Mutations in a helical minibinder designed against HrcA

A helical binder lying across a β-sheet must cover exposed nonpolar side chains while accommodating the charges and backbone groups around them. The site considered here, on the heat-inducible transcription repressor HrcA from Lactobacillales, posed this problem: its strands displayed valine, leucine, isoleucine and methionine among arginines and acidic residues, next to a polar loop. All structures and binding changes described here were computed, and none was measured.

Target sequence: MMLTNRQLLILQLIIQLYTETLEPVGSKKLMEVAELPFSSATIRNEMMKLEELGYLEKNHTSSGRVPSNKGYRYYIDNILPRQKQPVALSVRNQIREVFQQSTLEIQDVFRLSADILATLTNYTAISFGPEVKTATLSGFRLVRLNPNQVMAIVVISNGLVENKVYTIPGAIDDSDLEKVVRIINDELIGVPLDIVAKRLKTDLPILMNRYMNSQIQIVKVIQEMMNRFENDRMHVAGRRYLLNYFDHHANVDQLKGIYQLMDDQSKLHQLVTNDHQDIQIRLGSEMDHPLLGDFSLVTASYETPNQDTGMIALLGPKNMPYSNVLSIVKGLREELATTIEDYYRNL

Starting binder sequence: MSREERFSKIARKFVRLFSKLSGDLDDDAVSAIRRKFARLIFYLLFYPDSGTTNPDKRRKKIDSLEAELRGAAPDNSELQEEVDELIEEFREL

Modelled complex:
């Protein structure tokens, strides 16, 4: 349904005023704030038409109107894209300064993206680094610490690295460790991690046959490190801002459930997954979660040079300032892409 | 001392130092230090004295780990001395 240019302007102004005041908007208020070239009667008539079409709702205690869910959806789809939304240079510079620290590892970049998004918006931010199981093994090393302990080191193609100290049987000499390392590197470098896990359970133990008792530990070592890579993908920042959404008479069970959702990596990943190349905005009932009806979720995907996909997301109220939020999210996604590309170039 | 023995010595020094540091650090700081150490060791093992080793890049990685370790316990002179020893071992490689 196409709205007239007058209806578009009035809906836009009502959403903007409601975002600022959280109070129903009347025709008089619009006249006072917006210097519209229409009479008060004309504005009232257009507001009544917008209500009849379902874009505005009555407030039961006043003659003012508030945006409906349909009104917000129309605004997001049809008005917001027509607005000029320059990426704020000051915002881009702030993001760039955070990411230009010479000591950052790629995991830090993912964590800081959530932190800075939450700081810039005062909403709850979520970051997911790229999926680990499609990443490939870049290297594997063992460093002996003493007769009974080795440090295992794993590097994967998206720049992640992990290590852990393991206890081994004391009878394993350095020559046997070198053979195990050589086999793993010769057979598994460049192989996706889900296939690595499969081969460690099937054909690779046969190749390492004389070391079967010790190889059980190597399989566990690699699987534990893969779990660490996966667990380090998710970062949530600004959990405290969830309390602002429940300023009045919050249901304790709802608040508790939302906090539990923020800790559930699997459910949160499912919630924020975005198959679009553009930034996606989902309103309340459009999300597949019963506790999020009063929220809006803004998600954006980004790609690494290896064609892996990461995500950033922002969870806030339905009446958030979408133009400002989109500017920040766009700027962050662009600086993330640049930072990750530079990181891969310098590996 | 062989190159392999030097890496073993470095790893033992790190594990000892890290166990003393990690009790006072949050999980993110612990993970950051562990990852920086692992990357530096892997870089040195994977690119031994080949023509592809960039001395400036090696030095920057060592400096990055040093800064993180010193920042973890800035007022503990005993731990700062252990950091000195660990970093010297890296620089002698």
């Amino acid at each position: 349904m196409m709205l007239t240019n007058r209806q578009l302007l009035i809906l836009q102004l009502i959403i903007q005023l409601y975002t600022e005041t959280l109070e129903p908007v009347g025709s008089k208020k619009l006249m006072e704030v917006a210097e519209l070239p229409f009479s008060s009667a004309t504005i009232r008539n257009e507001m009544m038409k917008l209500e009849e079409l379902g874009y505005l709702e009555k407030n039961h205690t006043s003659s003012g109107r508030v945006p409906s869910n349909k009104g917000y959806r129309y605004y997001i789809d049809n008005i917001l894209p027509r607005q000029k939304q320059p990426v704020a240079l000051s915002v881009r510079n702030q993001i760039r300064e955070v990411f230009q620290q010479s000591t950052l590892e790629i995991q830090d970049v993912f964590r800081l993206s959530a932190d800075i998004l939450a700081t810039l918006t005062n909403y709850t931010a979520i970051s997911f680094g790229p999926e680990v199981k499609t990443a490939t093994l870049s290297g594997f090393r063992l460093v002996r610490l003493n007769p009974n302990q080795v440090m295992a080191i794993v590097v994967i193609s998206n720049g992640l690295v992990e290590n852990k100290v393991y206890t081994i049987p004391g009878a394993i000499d350095d020559s046997d460790l070198e053979k195990v390392v050589r086999i793993i590197n010769d057979e598994l470098i460049g192989v996706p991690l889900d296939i690595v896990a499969k081969r460690l359970k099937t054909d690779l133990p046969i190749l390492m046959n004389r070391y079967m008792n010790s190889q059980i530990q190597i399989v566990k070592v690699i699987q534990e490190m893969m779990n660490r890579f996966e667990n380090d993908r998710m970062h949530v920042a600004g959990r405290r801002y969830l309390l602002n959404y429940f300023d009045h008479h919050a249901n304790v069970d709802q608040l508790k459930g939302i906090y539990q959702l923020m800790d559930d990596q699997s459910k949160l990943h499912q919630l924020v997954t975005n198959d679009h190349q553009d930034i996606q905005i989902r309103l309340g009932s459009e999300m597949d979660h019963p506790l999020l009806g009063d929220f809006s979720l803004v998600t954006a995907s980004y790609e690494t040079p290896n064609q892996d996909t990461g995500m950033i997301a922002l969870l806030g109220p339905k009446n958030m300032p979408y133009s400002n939020v989109l500017s920040i999210v766009k700027g962050l996604r662009e600086e993330l892409a640049t930072t990750i590309e530079d990181y891969y170039r310098n590996l | 001392m062989s190159r392999e023995e030097r890496f073993s010595k470095i790893a033992r020094k790190f594990v000892r130092l890290f166990s003393k540091l990690s009790g006072d650090l949050d999980d993110d700081a612990v993970s950051a230090i562990r990852r920086k150490f692992a990357r530096l060791i892997f870089y040195l093992l994977f690119y031994p004295d080949s023509g592809t080793t960039n001395p400036d890049k090696r030095r920057k990685k060592i400096d990055s780990l040093e800064a993180e370790l010193r920042g973890a316990a800035p007022d503990n002179s005993e731990l700062q001395e252990e950091v000195d020893e660990l970093i010297e071992e890296f620089r002698e490689l």

The binder had 93 residues, so every residue numbered above 100 belongs to the target. In the starting model, binder helix 1 lay against Arg144 and Leu145, helix 2 crossed the sheet, and helix 3 reached the target's C-terminus. Each candidate was made from, and compared with, the best design so far, termed the working design.

Candidate 1 had serine in place of Val15, aspartate in place of Arg34 and methionine in place of Leu45. Val15, in helix 1, had rested on Leu145, while in helix 2 Arg34 had lain against Asn163 and Leu45 against Arg141. Following these mutations, the complex was predicted to be far less stable, and the starting design was kept. No reliable binding geometry emerged. Loss of nonpolar cover over Leu145 may have contributed, but the three effects could not be separated.

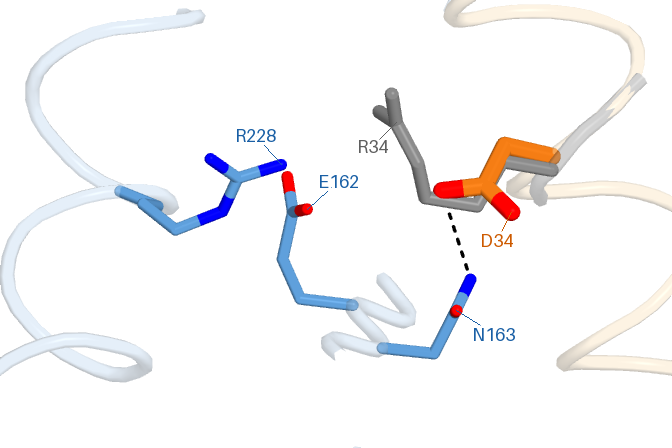
Aspartate (orange, new) in place of binder Arg34 (gray, old), with target Glu162, Asn163 and Arg228 in blue. Each close-up shows one of several predicted models, with close polar atoms joined by dashes; the discussion ignores those that don't recur across predictions.

Candidate 2 had alanine in place of Ser8, valine in place of Ala11 and phenylalanine in place of Ile41. In helix 1, Ser8 had hydrogen-bonded to the Arg144 backbone and Ala11 had grazed Val143 and Leu145; Ile41, in helix 2, had contacted Ile153. Set against the working design, this variant was a much weaker predicted binder and was dropped. Its placement on the target was uncertain. Removal of the serine hydroxyl and crowding by the larger side chains were both plausible causes.

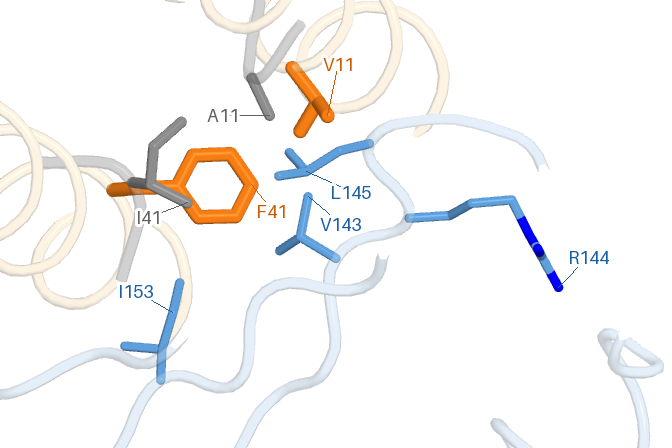
Phenylalanine in place of Ile41 and valine in place of Ala11, with target Val143, Leu145 and Ile153.

Candidate 3 carried tyrosine in place of Phe7, lysine in place of Arg39 and leucine in place of Ser64. Phe7 (helix 1) and Ser64 (helix 3) had only brushed Val143 and Thr103, respectively. Arg39 (helix 2) had lain on Val161, formed a salt bridge with Glu105, and hydrogen-bonded to Tyr343 and the Gly159 backbone. The computed result was a setback, and the mutations were not kept. Leu64 settled against Thr103, but Lys39 retained only Val161, and two backbone hydrogen bonds disappeared elsewhere. Lysine's single amine probably could not span the partners of the broad guanidinium group.

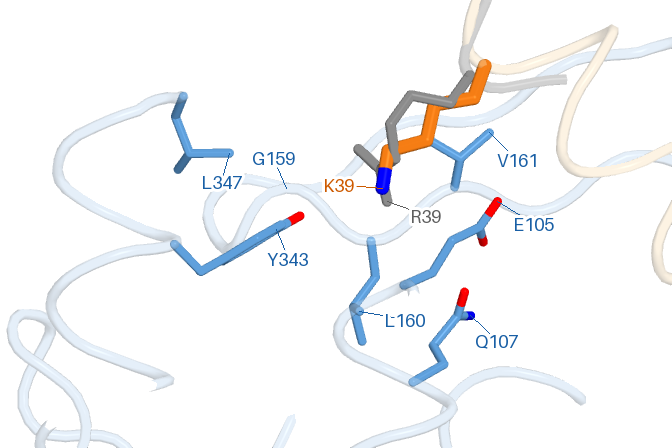
Lysine in place of Arg39, with target Glu105, Gly159, Val161 and Tyr343.

Candidate 4 had methionine in place of Phe42, a helix 2 residue that had covered Gly139, Arg141, Ile153 and Val155. With this mutation, the modelled complex was about equally stable, and phenylalanine was retained. Met42 reached the same residues and also Phe140, suggesting that a flexible nonpolar chain could stand in for the ring.

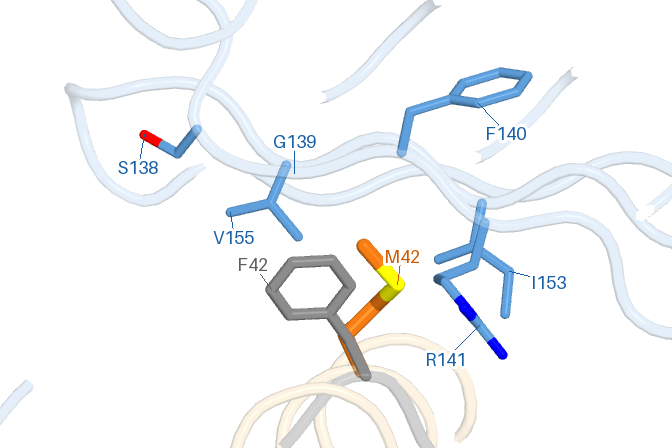
Methionine in place of Phe42, with target Gly139, Phe140, Arg141, Ile153 and Val155.

Candidate 5 had only methionine in place of Leu45, which had leaned on Arg141. Compared with the working design, the variant was predicted to bind more strongly, and it became the new working design. Met45 kept the Arg141 contact and added Val143, probably because its longer, unbranched chain extended farther along the strand. By implication, the trouble in candidate 1 involved position 15 or 34.

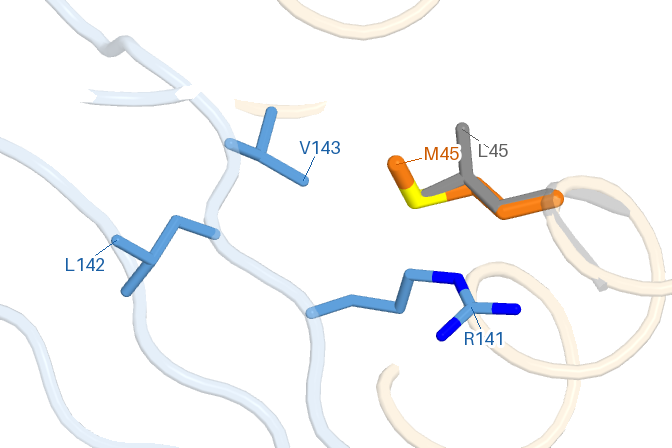
Methionine in place of Leu45, with target Arg141, Leu142 and Val143.

Candidate 6 combined serine in place of Asp24, methionine in place of Lys36 and methionine in place of Glu82. Only Lys36, in helix 2, had consistently touched the target, hydrogen-bonding to the backbone and side chain of Thr103. The prediction was a large setback, and the candidate was discarded. The binder sat differently on the target, with none of the new residues in stable contact. Loss of the Thr103 bonds may have mattered, but so may indirect effects of removing two acidic side chains.

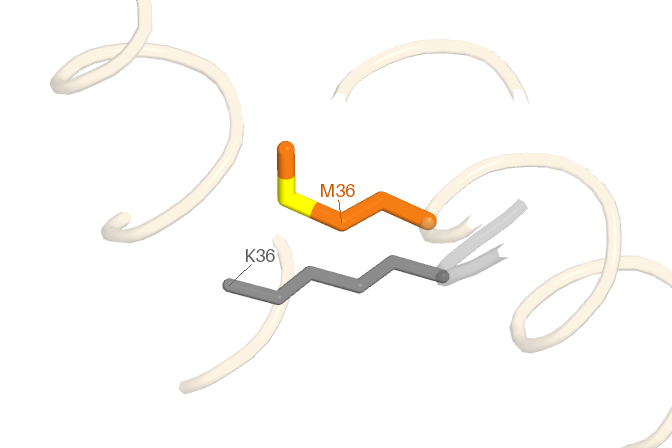
Methionine in place of Lys36 in superimposed binders, with no target residue near enough to draw.

Candidate 7 had glycine in place of Phe14, alanine in place of Arg34, isoleucine in place of Ala38 and leucine in place of Phe46. Phe14 had lightly touched Met151, and Phe46 had skimmed Arg141. Arg34 and Ala38 had both lain against Asn163, with Arg34 now also paired with Glu162. After these mutations, the computed complex was far less stable, and none was retained. The model found no dependable arrangement. Glycine might have weakened helix 1, or isoleucine might have been too bulky where helix 2 approached the sheet.

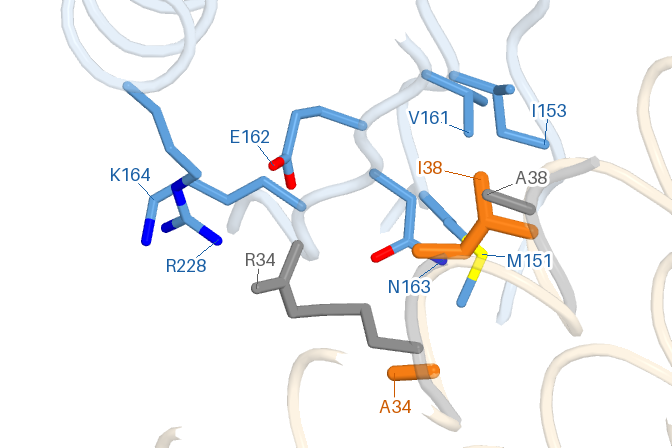
Isoleucine in place of Ala38 and alanine in place of Arg34, overlaid on the working design's pose beside target Ile153, Glu162 and Asn163.

Candidate 8 had isoleucine in place of Phe7, asparagine in place of Ala29, alanine in place of Arg34 and lysine in place of Pro74. Arg34 had engaged Glu162 and Asn163, Phe7 had grazed Val143, and the other two had made no lasting contact. Relative to the working design, this was a far weaker predicted binder, and it was set aside. Its position on the target was unresolved. Loss of Arg34, shared with candidates 1 and 7, was a reasonable suspect, although it had not been tested alone.

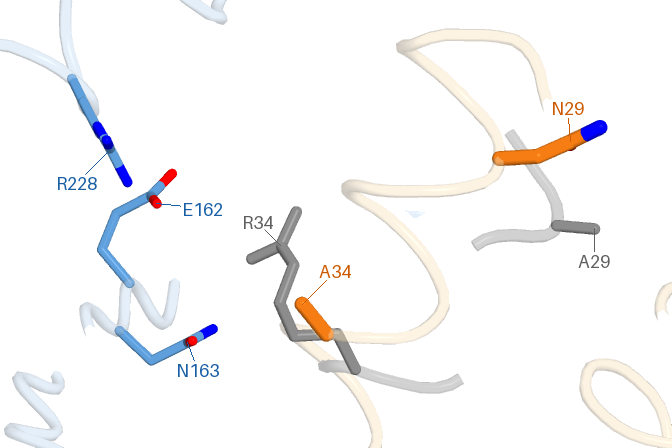
Alanine in place of Arg34 and asparagine in place of Ala29, with target Glu162, Asn163 and Arg228.

Candidate 9 carried aspartate in place of Arg12, tyrosine in place of Val15 and phenylalanine in place of Lys36. Arg12 and Val15 had both contacted Leu145, the arginine also hydrogen-bonding to its backbone, and Lys36 had bonded to Thr103. The set amounted to a severe predicted setback and was not adopted. No trustworthy complex was obtained. Aspartate, being short and unable to donate a side-chain hydrogen bond, was probably a poor substitute for Arg12, though either new ring could also have interfered.

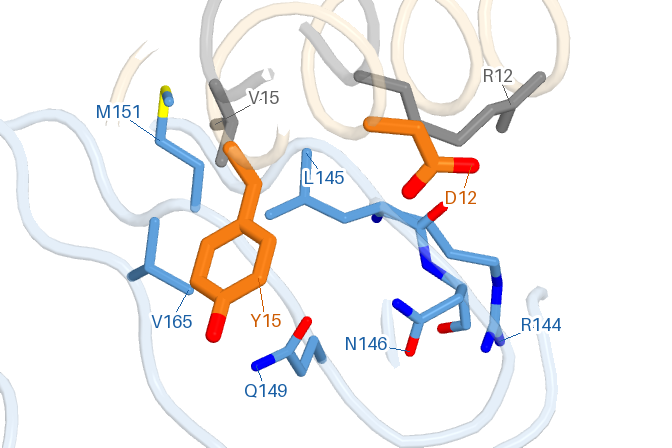
Tyrosine in place of Val15 and aspartate in place of Arg12, overlaid on the working design's pose beside target Leu145, Met151 and Val165.

Candidate 10 had valine in place of Ala11, tyrosine in place of Val15, valine in place of Ile41 and glycine in place of Ser64. In the working design these had contacted Val143, Leu145, Ile153 and Thr103, respectively, with Ser64 forming hydrogen bonds. Following the mutations, the complex was predicted to be less stable, and the working design stood. Val11 gained Leu145, Tyr15 gained Val165 and Val41 still met Ile153. However, Gly64 scarcely reached Thr103, and Ser8 lost its bond to Arg144. The added nonpolar contact apparently did not repay the lost hydrogen bonds.

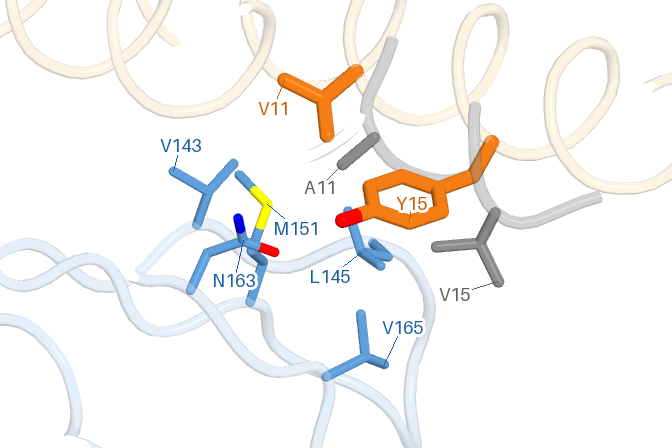
Tyrosine in place of Val15 and valine in place of Ala11, with target Val143, Leu145 and Val165.

Candidate 11 had phenylalanine in place of Arg39, which had linked Glu105, Gly159 and Tyr343 while lying on Val161. Set against the working design, the variant was expected to bind far more weakly, so arginine stayed. Phe39 preserved only the Val161 contact. This single mutation indicated that the value of Arg39 probably lay in its salt bridge and hydrogen bonds, which a nonpolar ring could not supply.

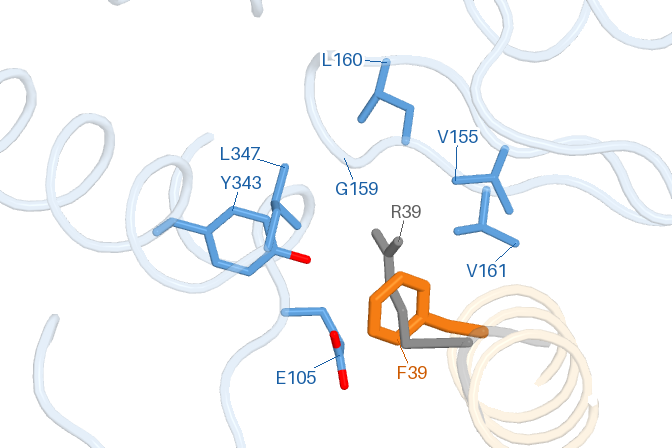
Phenylalanine in place of Arg39, with target Glu105, Gly159, Val161 and Tyr343.

Candidate 12 had leucine in place of Phe42, whose ring had spanned Gly139, Arg141, Ile153 and Val155. The computed outcome was a major setback, and phenylalanine was again kept. The binder could no longer be placed with confidence. Since methionine had been tolerated, nonpolar character alone seemed insufficient, and the shorter, branched leucine presumably lacked the necessary reach or shape.

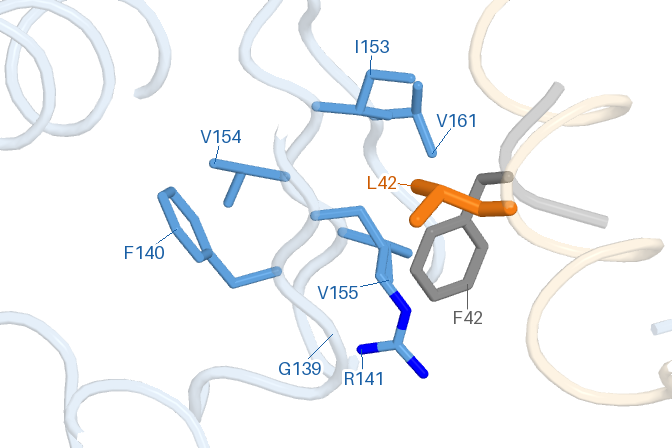
Leucine in place of Phe42, with target Gly139, Arg141, Ile153 and Val155.

Candidate 13 combined asparagine in place of Ser8, leucine in place of Phe37 and aspartate in place of Arg39. Ser8 had bonded to the Arg144 backbone, Phe37 in helix 2 had covered Met151, and Arg39 had held its network around Glu105. With these mutations, the modelled complex was much less stable, and they were discarded. No well-defined binding mode remained. A carboxylate facing Glu105 would probably turn attraction into repulsion, though the other mutations may have added to the loss.

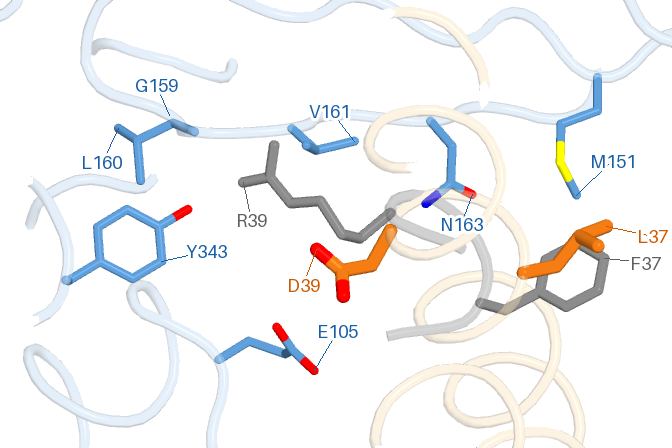
Aspartate in place of Arg39 and leucine in place of Phe37, with target Glu105, Met151, Val161 and Tyr343.

Candidate 14 had leucine in place of Val15, arginine in place of Lys60 and arginine in place of Glu68. Val15 had touched only Leu145, and the two helix 3 residues had lacked persistent contacts. Compared with the working design, the variant was a stronger predicted binder, and all three mutations were carried forward. Leu15 covered Leu145, Met151 and Val165, whereas Arg60 merely brushed Asn346. Arg68 hydrogen-bonded to Thr103 and paired with Asp108, although it lay near the like-charged Arg111 and binder Arg35 lost its own bridge to Asp108. Fuller coverage of the nonpolar patch and the new polar contacts could each have helped.

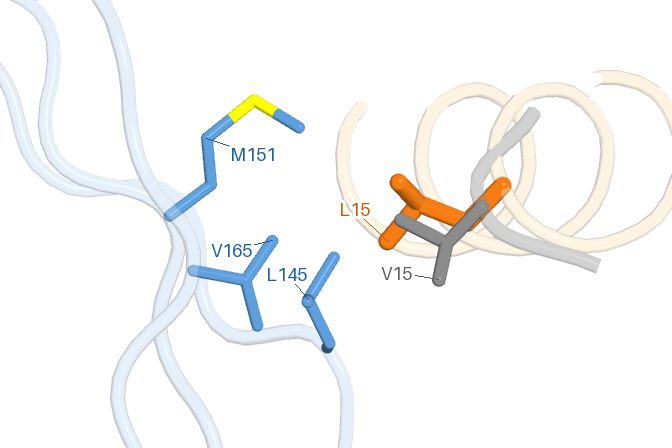
Leucine in place of Val15, with target Leu145, Met151 and Val165.

Candidate 15 had aspartate in place of Ala29, methionine in place of Lys36, glutamate in place of Phe46 and asparagine in place of Ser64. Ala29 had lacked a regular partner, Lys36 had bonded to Thr103 and paired with Glu105, Phe46 had rested on Arg141, and Ser64 had skimmed Ser102 and Thr103. The predicted result was an improvement, and this became the working design. Glu46 formed a salt bridge with Arg141 and Met36 lay against Thr103, while contacts at positions 29 and 64 were unchanged. The new charge pair was a plausible but unisolated cause, and Met36 was evidently tolerable here despite its presence in candidate 6.

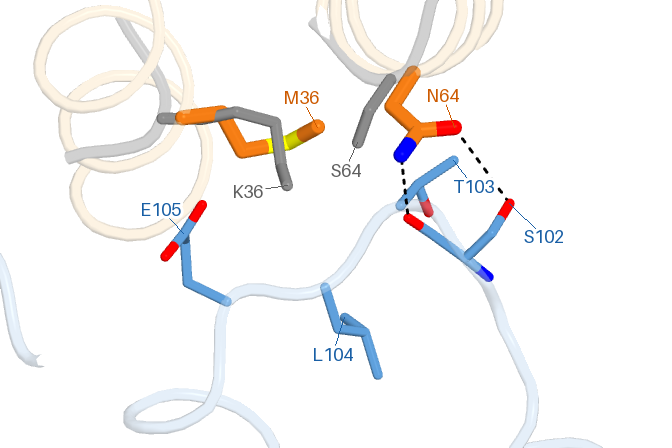
Methionine in place of Lys36 and asparagine in place of Ser64, with target Ser102, Thr103 and Glu105.

Candidate 16 had asparagine in place of Gly71, a helix 3 residue without sustained target contact. Following this mutation, the complex was predicted to be about as stable as before, and glycine was retained. Asn71 likewise found no partner, consistent with a position outside the interface.

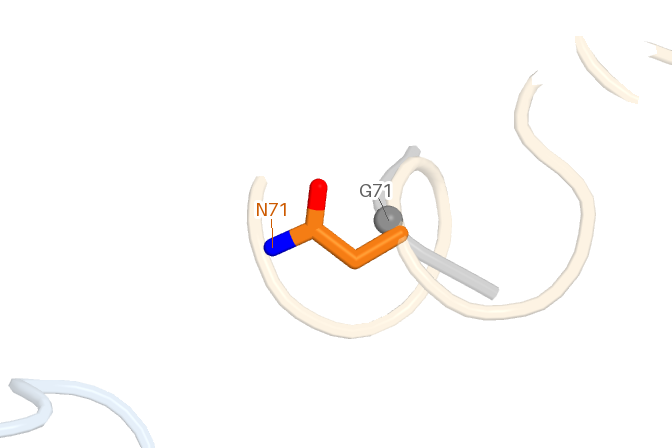
Asparagine in place of Gly71, with no target residue near enough to draw.

The best design overall was candidate 15, which differed from the start by Leu15, Asp29, Met36, Met45, Glu46, Arg60, Asn64 and Arg68. Its interface was modelled with confidence, and its predicted binding was far better than that of the starting design.

Final binder sequence: MSREERFSKIARKFLRLFSKLSGDLDDDDVSAIRRMFARLIFYLMEYPDSGTTNPDKRRRKIDNLEARLRGAAPDNSELQEEVDELIEEFREL

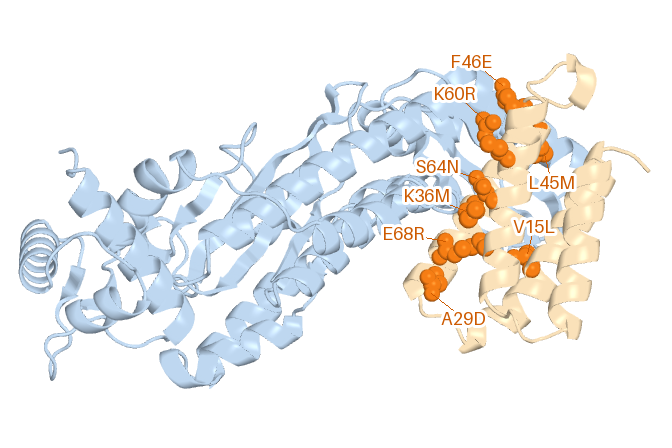
The whole final complex, with the target pale blue, the binder pale orange and side chains that differ from the start as orange spheres.

Taken together, the predictions favored an interface carried mainly by binder helix 2. Single mutations gave the clearest evidence: arginine at position 39 to join Glu105, Gly159 and Tyr343, phenylalanine or methionine at 42 over Ile153 and Val155, and methionine at 45 to reach Val143. Combined mutations gave less direct support for leucine at 15 on the patch around Leu145, glutamate at 46 beside Arg141, and arginine at 68, which kept only its Thr103 contact in the final model. They also argued for preserving Ser8 and Arg12 along the target backbone, Arg34 and the small Ala38 against Asn163, and nonpolar Phe37 and Ile41 on the sheet. The predictions disfavored replacing Arg39 and placing leucine at 42, and, more tentatively, adding bulk at 11, 38 or 41 or putting serine or tyrosine at 15.